User: The target is Cmr5, a CRISPR type III-B/RAMP module-associated protein from Acidilobus: MSECKAKLDFLRHVANPVLATAMSNIDSGKAPITAKNADELKRLQQKAITVLLNIKENIINGEIKYDFSVYGGNPANLAKYLESPEWRSLIELAFSELKDSPEALRLVKDALLMLLSKASEAYSNCPEVVESCKKAIDDLSKFNVTAESSKKEG

The starting minibinder is: SEREALREAYRILYEVFSKSGVPESEQRAAYRAAKRELLGAGFSRDRAEDAVDFAVAYLRRRR

This is the structural model for those sequences.
Amino acid sequence: MSECKAKLDFLRHVANPVLATAMSNIDSGKAPITAKNADELKRLQQKAITVLLNIKENIINGEIKYDFSVYGGNPANLAKYLESPEWRSLIELAFSELKDSPEALRLVKDALLMLLSKASEAYSNCPEVVESCKKAIDDLSKFNVTAESSKKEG
Amino acid sequence: SEREALREAYRILYEVFSKSGVPESEQRAAYRAAKRELLGAGFSRDRAEDAVDFAVAYLRRRR
Repeated sequence: MSECKAKLDFLRHVANPVLATAMSNIDSGKAPITAKNADELKRLQQKAITVLLNIKENIINGEIKYDFSVYGGNPANLAKYLESPEWRSLIELAFSELKDSPEALRLVKDALLMLLSKASEAYSNCPEVVESCKKAIDDLSKFNVTAESSKKEG
Repeated sequence: SEREALREAYRILYEVFSKSGVPESEQRAAYRAAKRELLGAGFSRDRAEDAVDFAVAYLRRRR
């Protein structure tokens, strides 16, 4: 008998709203990106939006593979997905795609952190999921710190 | 292909959900048409509904 009683479905009620909001904020300019001209701005915005869409696709595939839907799956399996090589590879690829724009990278990182924070709240009754969220947040912070530290301010 | 179906579904939704004041009946028709495109391309019901719901949520926030 599973003790995991998720309050919300990860894909539909956590990831989708967070990703849709992040994409909208980038597309509307509410979340600014510095660029040298309008063409460069549009390129960076589209690149960040594409990365967010790739994140959603990864979550869809993860839900299928790890069976973590609250609508017939086992919600505790979200922990397995968040600790999976697929999740890790996604993060690495997303950050590689945006290494040329620290602001776009920060916006995507902020969306991922929000996603994991909300998952921790929605799965607060699932200790394994909460722990996996904490590990994912820590891993995400370490990866981003490495990228940021190579960019010294002087 | 699944990519082509996603693009067509988005195009259908964009014409309706990117605008304000569109009658609810037209919104429902666009929703069903977009889902039908995805089902025809081999998406499961759950995947098709998720994709359409996400696109609608995004388009409404963009407005």

Reply: All structures and binding effects here are predicted, not measured, and may be mistaken.

User: Is the binder's Arg61→Lys variant expected to bind less well than the starting design?

Reply: Yes, weaker binding is predicted. Arg61, in helix 3, rests against the target's Ala20 and hydrogen-bonds to its Thr21. Lysine keeps the charge, yet no reliable binding arrangement emerges, so the starting design remains the incumbent.

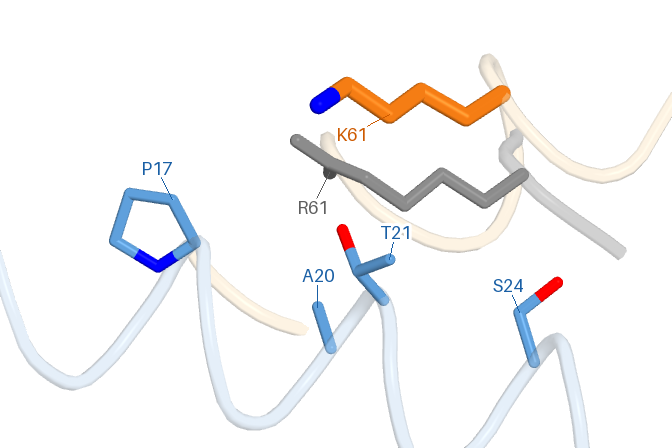
Arg61→Lys overlaid on the earlier pose, with the old side chain gray, the new one orange, and target Pro17, Ala20, Thr21 and Ser24 blue. Throughout, dashed lines are the polar contacts of just the one model drawn; a bond that most other predictions lack is treated as absent in the text.

User: Does Glu8→Ile/Asp46→Leu leave predicted affinity intact?

Reply: Predicted affinity actually increases, and both substitutions carry forward. Position 8, in helix 1, makes no lasting contact either way. In helix 3, Asp46 only grazes target Arg12, whereas Leu46 packs against target Ile64. The binder's Leu6, Arg47 and Asp50 also gain contacts with target Lys56, Asn61 and Ile60, respectively. The hydrophobic packing plausibly helps, though neither substitution is tested alone.

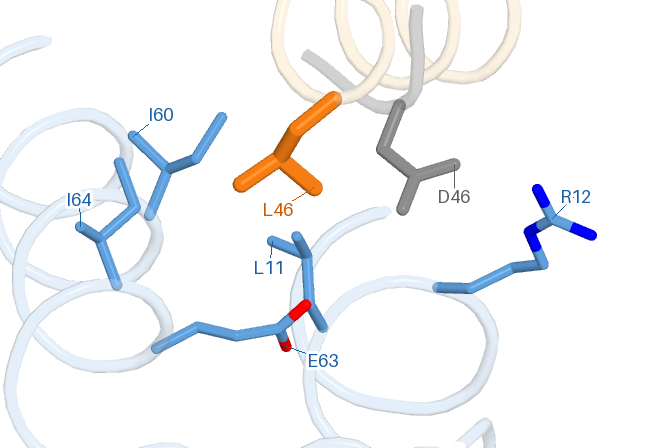
Asp46→Leu beside target Arg12, Ile60 and Ile64.

User: Consider Glu2→Trp/Asp50→Trp/Phe54→Thr. Does it raise, lower or preserve modelled binding?

Reply: It lowers predicted binding sharply, leaving no dependable pose. In the incumbent, Glu2 in helix 1 and Asp50 in helix 3 both form salt bridges with target Lys56, while Phe54 nestles among the target's Asn16, Leu19, Ala20, Met23 and Lys56. Losing either the charges or the ring could be responsible.

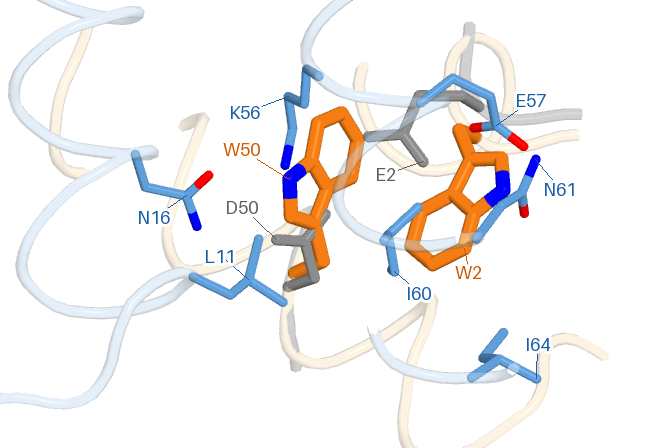
Glu2→Trp/Asp50→Trp overlaid on the earlier pose, near target Asn16, Lys56, Glu57 and Ile60.

User: Tell me whether Asp50→Leu/Arg62→His is predicted to bind better or worse than the incumbent.

Reply: Worse, by prediction, and the binder sits differently. Leu50 touches target Ala20 and cannot reproduce aspartate's hydrogen bond to target Asn16 or its bridge to Lys56. At the end of helix 3, His62 loses arginine's salt bridge with target Asp27. These polar pairings may help position the helix.

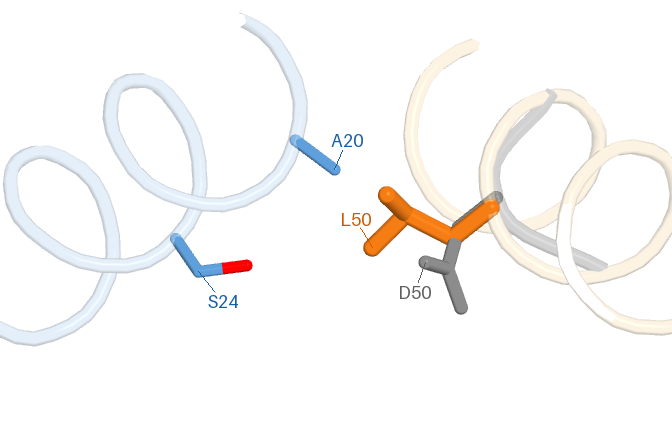
Asp50→Leu near target Ala20 and Ser24, with the old binder overlaid on the new pose.

User: If the binder carried Arg47→Asp/Arg61→Leu, would predicted binding get stronger?

Reply: No, it is expected to weaken greatly, with no trustworthy pose. The incumbent's Arg47 and Arg61 hydrogen-bond to target Asn61 and Thr21, respectively. Neither new side chain can donate such a bond, but their separate costs are unknown.

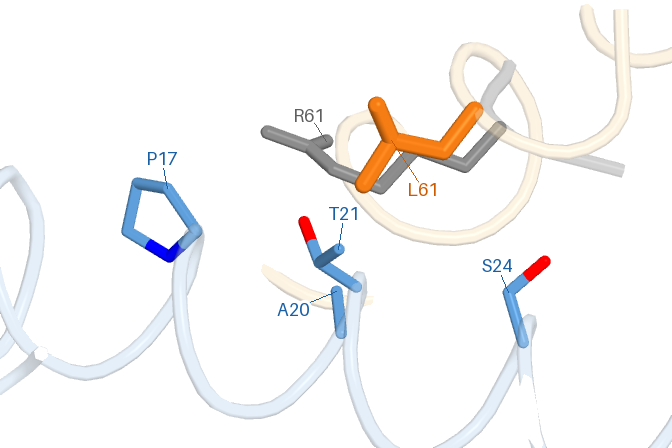
Arg61→Leu beside target Ala20 and Thr21.

User: Would the Asp50→Asn/Phe54→Ser variant be expected to bind less well than the incumbent?

Reply: Yes, far weaker binding is predicted, and the binder's placement becomes uncertain. Asparagine lacks the charge that pairs with target Lys56, and serine is probably too small and polar to cover the target's patch around Leu19 and Met23.

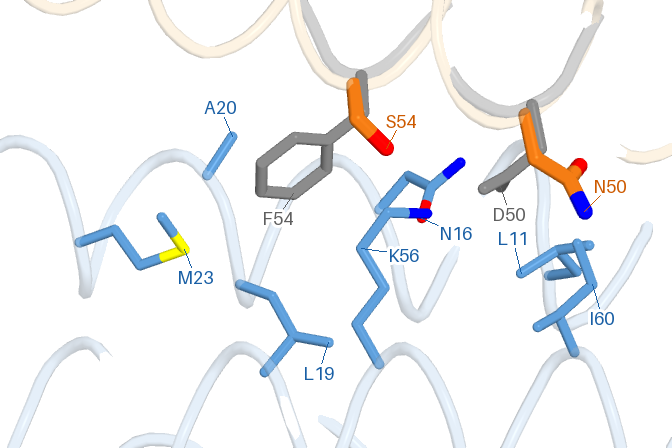
Asp50→Asn/Phe54→Ser overlaid on the earlier pose, near target Asn16, Leu19, Met23 and Lys56.

User: Does Asp50→Glu leave computed affinity intact?

Reply: No, predicted affinity drops steeply, and no convincing pose remains. Glutamate keeps the charge but adds a methylene. This suggests that engaging target Asn16 and Lys56 while lying against Ile60 depends on aspartate's shorter reach.

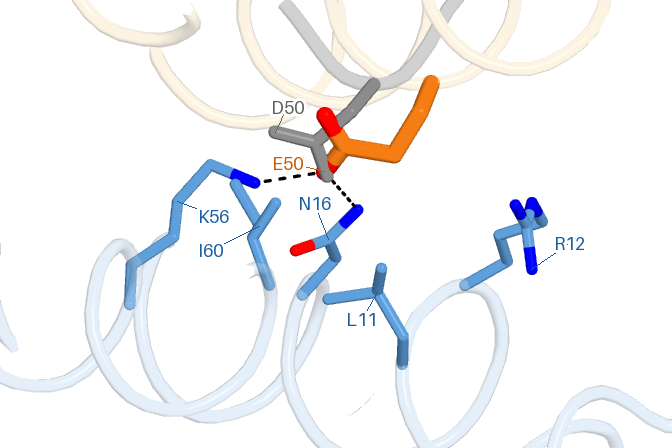
Asp50→Glu beside target Asn16, Lys56 and Ile60.

User: Consider Arg61→Ala. Is it expected to raise, lower or preserve binding?

Reply: It roughly preserves predicted binding, so the incumbent stays. Alanine still touches target Thr21, though it gives up the hydrogen bond and the Ala20 contact. Gains elsewhere may compensate: binder Arg3 meets target Leu53, and binder Arg62 makes a backbone hydrogen bond with target Ser24.

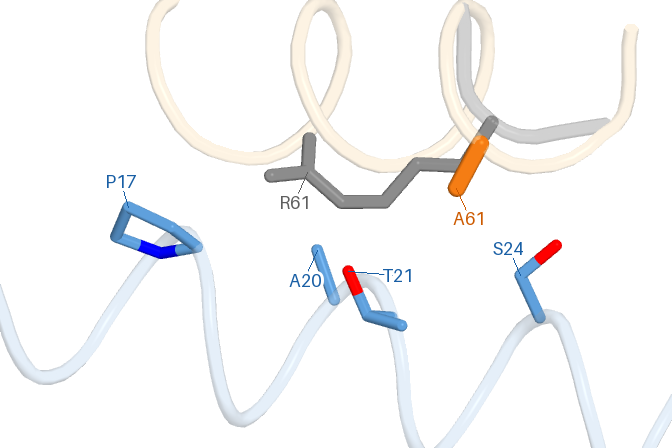
Arg61→Ala beside target Ala20, Thr21 and Ser24.

User: Tell me whether Arg47→Tyr/Phe54→Met makes modelled binding better or worse.

Reply: Much worse in the prediction, with no settled placement. Methionine is hydrophobic but may fit around target Ala20 and Met23 less well than a flat, rigid ring. Replacing the arginine that bonds to target Asn61 could also contribute.

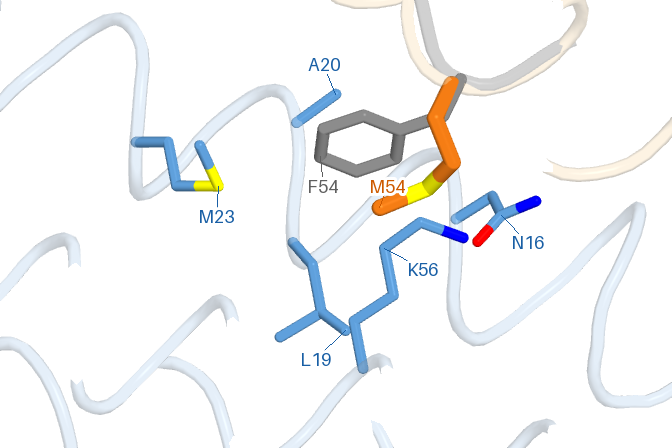
Phe54→Met overlaid on the earlier pose, near target Leu19, Ala20 and Met23.

User: If the binder carried Glu2→Ile, would computed binding get stronger?

Reply: Yes, it is predicted to get much stronger, and this candidate becomes the incumbent. Glu2 pairs with target Lys56 but also lies against the like-charged target Glu57. Ile2 packs against the target's Leu53, Lys56 and Glu57 and makes a backbone hydrogen bond with Glu57. Nonpolar packing and relief of repulsion seem to outweigh losing the salt bridge and binder Leu6's contact with Lys56.

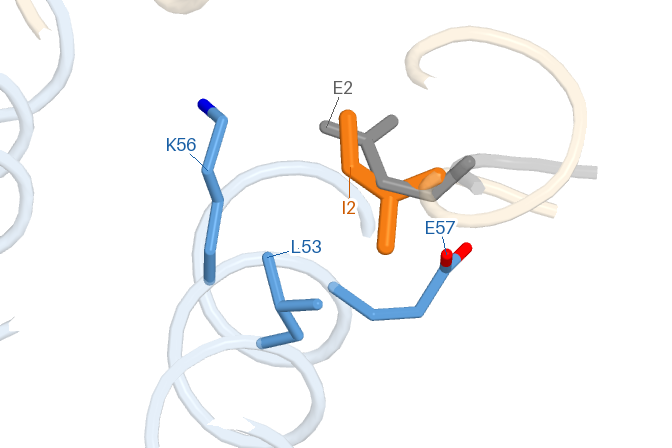
Glu2→Ile beside target Leu53, Lys56 and Glu57.

User: Is the Arg47→His/Phe54→Leu variant predicted to bind less well?

Reply: Yes, much weaker binding is expected. Arg47 now bridges to target Glu57 as well as bonding to Asn61, and histidine keeps only its contact with target Ile60. Leu54 occupies phenylalanine's site but misses target Leu19. Extra packing by the binder's Ile2 and Leu6 apparently cannot offset these losses.

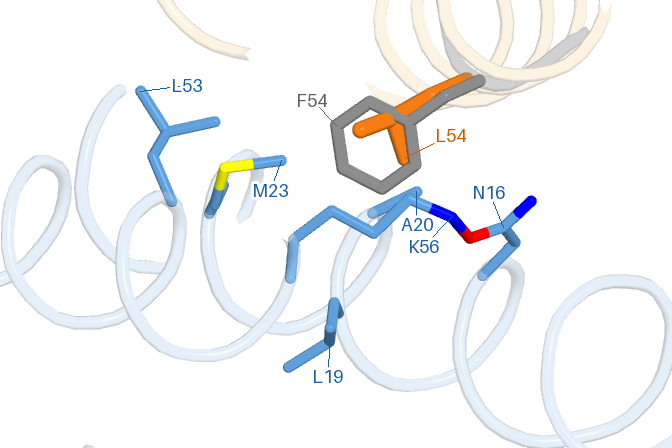
Phe54→Leu beside target Leu19, Ala20 and Met23.

User: Does Ala57→Asn/Tyr58→Arg leave predicted affinity intact?

Reply: No, computed affinity falls heavily, and the pose is unresolved. In helix 3, Ala57 just brushes target Ala20, while Tyr58 lies against target Met23 and Ser24 and hydrogen-bonds to Asp27. Asparagine may crowd the interface, and arginine may be a poor substitute for the ring.

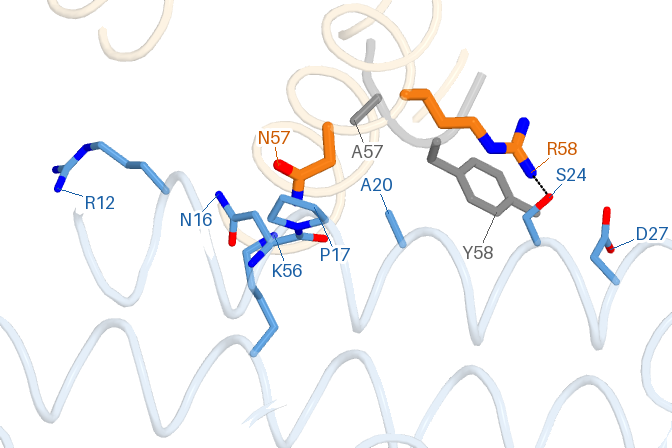
Ala57→Asn/Tyr58→Arg overlaid on the earlier pose, near target Ala20, Ser24 and Asp27.

User: Consider Glu15→Ser. Does it raise, lower or preserve predicted binding?

Reply: It preserves modelled binding, and the incumbent stands. Neither side chain at this helix 1 position steadily touches the target.

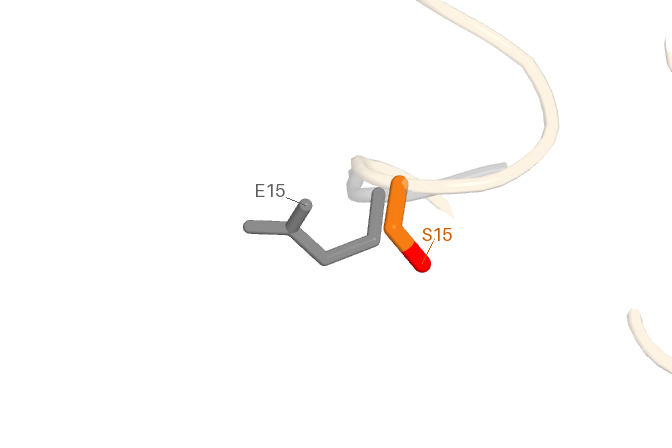
Glu15→Ser, with no target residue near enough to show.

User: Tell me whether Ser1→His makes computed binding better or worse.

Reply: Neither; predicted binding looks about equal, so Ser1 stays. Both residues merely skim target Glu57 from the binder's N-terminal loop.

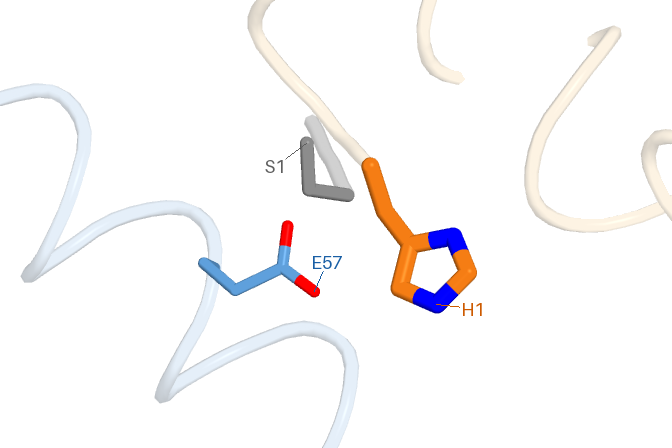
Ser1→His beside target Glu57.

User: If the binder carried Asp50→Glu/Ala57→Val, would modelled binding get stronger?

Reply: No, it is predicted to weaken greatly. Glu50 touches target Leu11 and Ile60 but loses the polar links to Asn16 and Lys56. Val57 packs against target Ala20, which binder Arg61 no longer touches. Given its earlier effect alone, glutamate is the likelier cause.

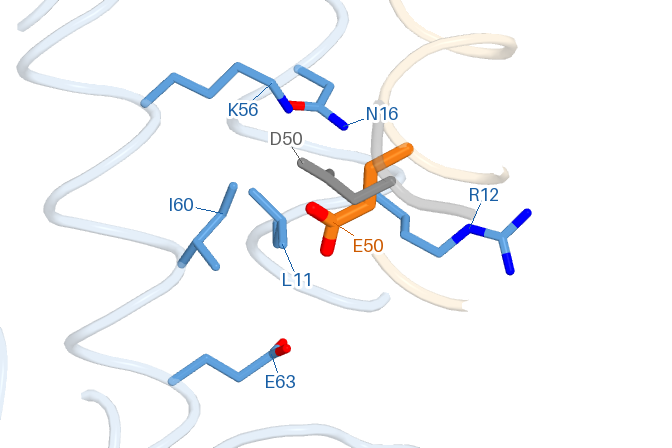
Asp50→Glu beside target Leu11, Asn16, Lys56 and Ile60.

User: Would the Ser1→Tyr/Tyr58→Asn/Arg61→Gly variant be expected to bind less well?

Reply: Yes, far weaker binding is predicted, without a credible pose. Ser1 has little contact to lose, but Asn58 is probably too short to span target Met23 and Asp27. Gly61 removes the side chain lying on target Ala20 and Thr21 and may loosen the helix. These effects cannot be separated.

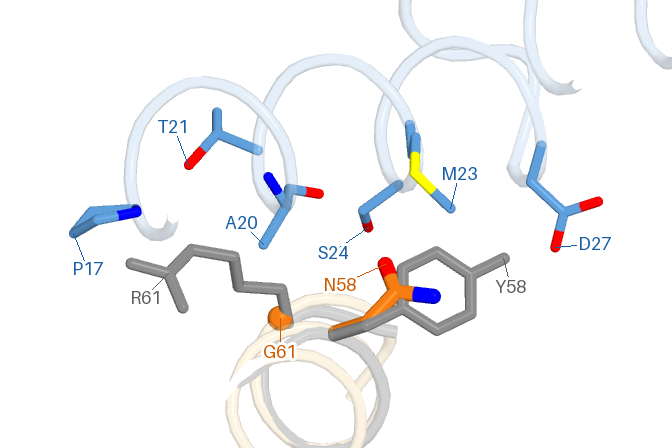
Tyr58→Asn/Arg61→Gly overlaid on the earlier pose, near target Ala20, Thr21, Met23 and Asp27.

User: Does Glu15→Ser/Lys35→Glu/Asp53→His leave modelled affinity intact?

Reply: Predicted affinity increases, and all three substitutions are kept. Positions 15 and 35, in helices 1 and 2, make no stable target contact before or after. Asp53 in helix 3 makes none either, but His53 leans on target Arg12 and hydrogen-bonds to target Asn16. Histidine is thus the plausible contributor, especially as Glu15→Ser alone changes little, though the charge reversal at 35 could matter.

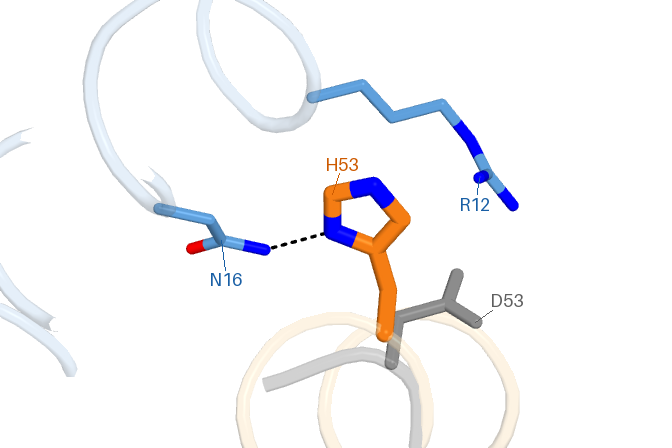
Asp53→His beside target Arg12 and Asn16.

User: Consider Arg61→Ile. Is it expected to raise, lower or preserve binding?

Reply: It lowers predicted binding, so Arg61 stays. Isoleucine packs against target Ala20, Thr21 and Ser24, but the hydrogen bonds with the latter two disappear. Target Ile60 also trades contact with binder Leu46 for Arg47. Since alanine gives up the Thr21 bond without penalty, the contacts do not fully explain this.

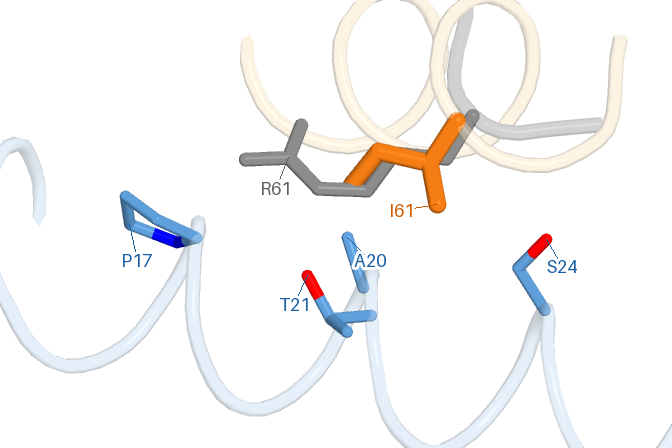
Arg61→Ile beside target Ala20, Thr21 and Ser24.

User: Which design comes out best overall?

Reply: The one carrying Glu2→Ile/Glu8→Ile/Glu15→Ser/Lys35→Glu/Asp46→Leu/Asp53→His, which has a confidently modelled interface and far better predicted binding than the start.

Its sequence is: SIREALRIAYRILYSVFSKSGVPESEQRAAYRAAERELLGAGFSRLRAEDAVHFAVAYLRRRR

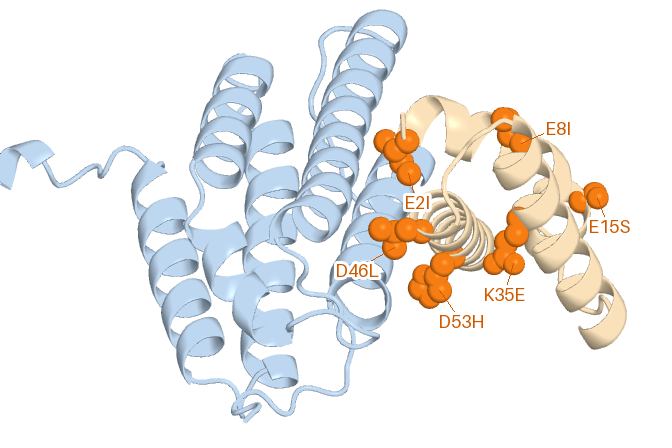
The whole final complex, with the target pale blue, the binder pale orange, and side chains that differ from the start as orange spheres.

User: What does this target want from a binder?

Reply: The predictions favor an interface built on helix 3. At its center, a short acid, Asp50, engages target Asn16 and Lys56, and the aromatic Phe54 and Tyr58 cover the surface around target Met23. Arg47 and Arg62 flank them, pairing with target Glu57 and Asp27. Leu46 offers a hydrophobic side chain to target Ile60 and Ile64, and His53 a polar ring to target Arg12 and Asn16. From helix 1, nonpolar Ile2 suits the surface at target Lys56 and Glu57 much better than glutamate does.

The evidence is cleanest at binder positions 2 and 50, since the other preferences come from combined substitutions. The predictions argue against lengthening or neutralizing Asp50, removing the rings at 54 and 58, or replacing the flanking arginines. At binder position 61, they favor arginine or alanine over lysine or isoleucine.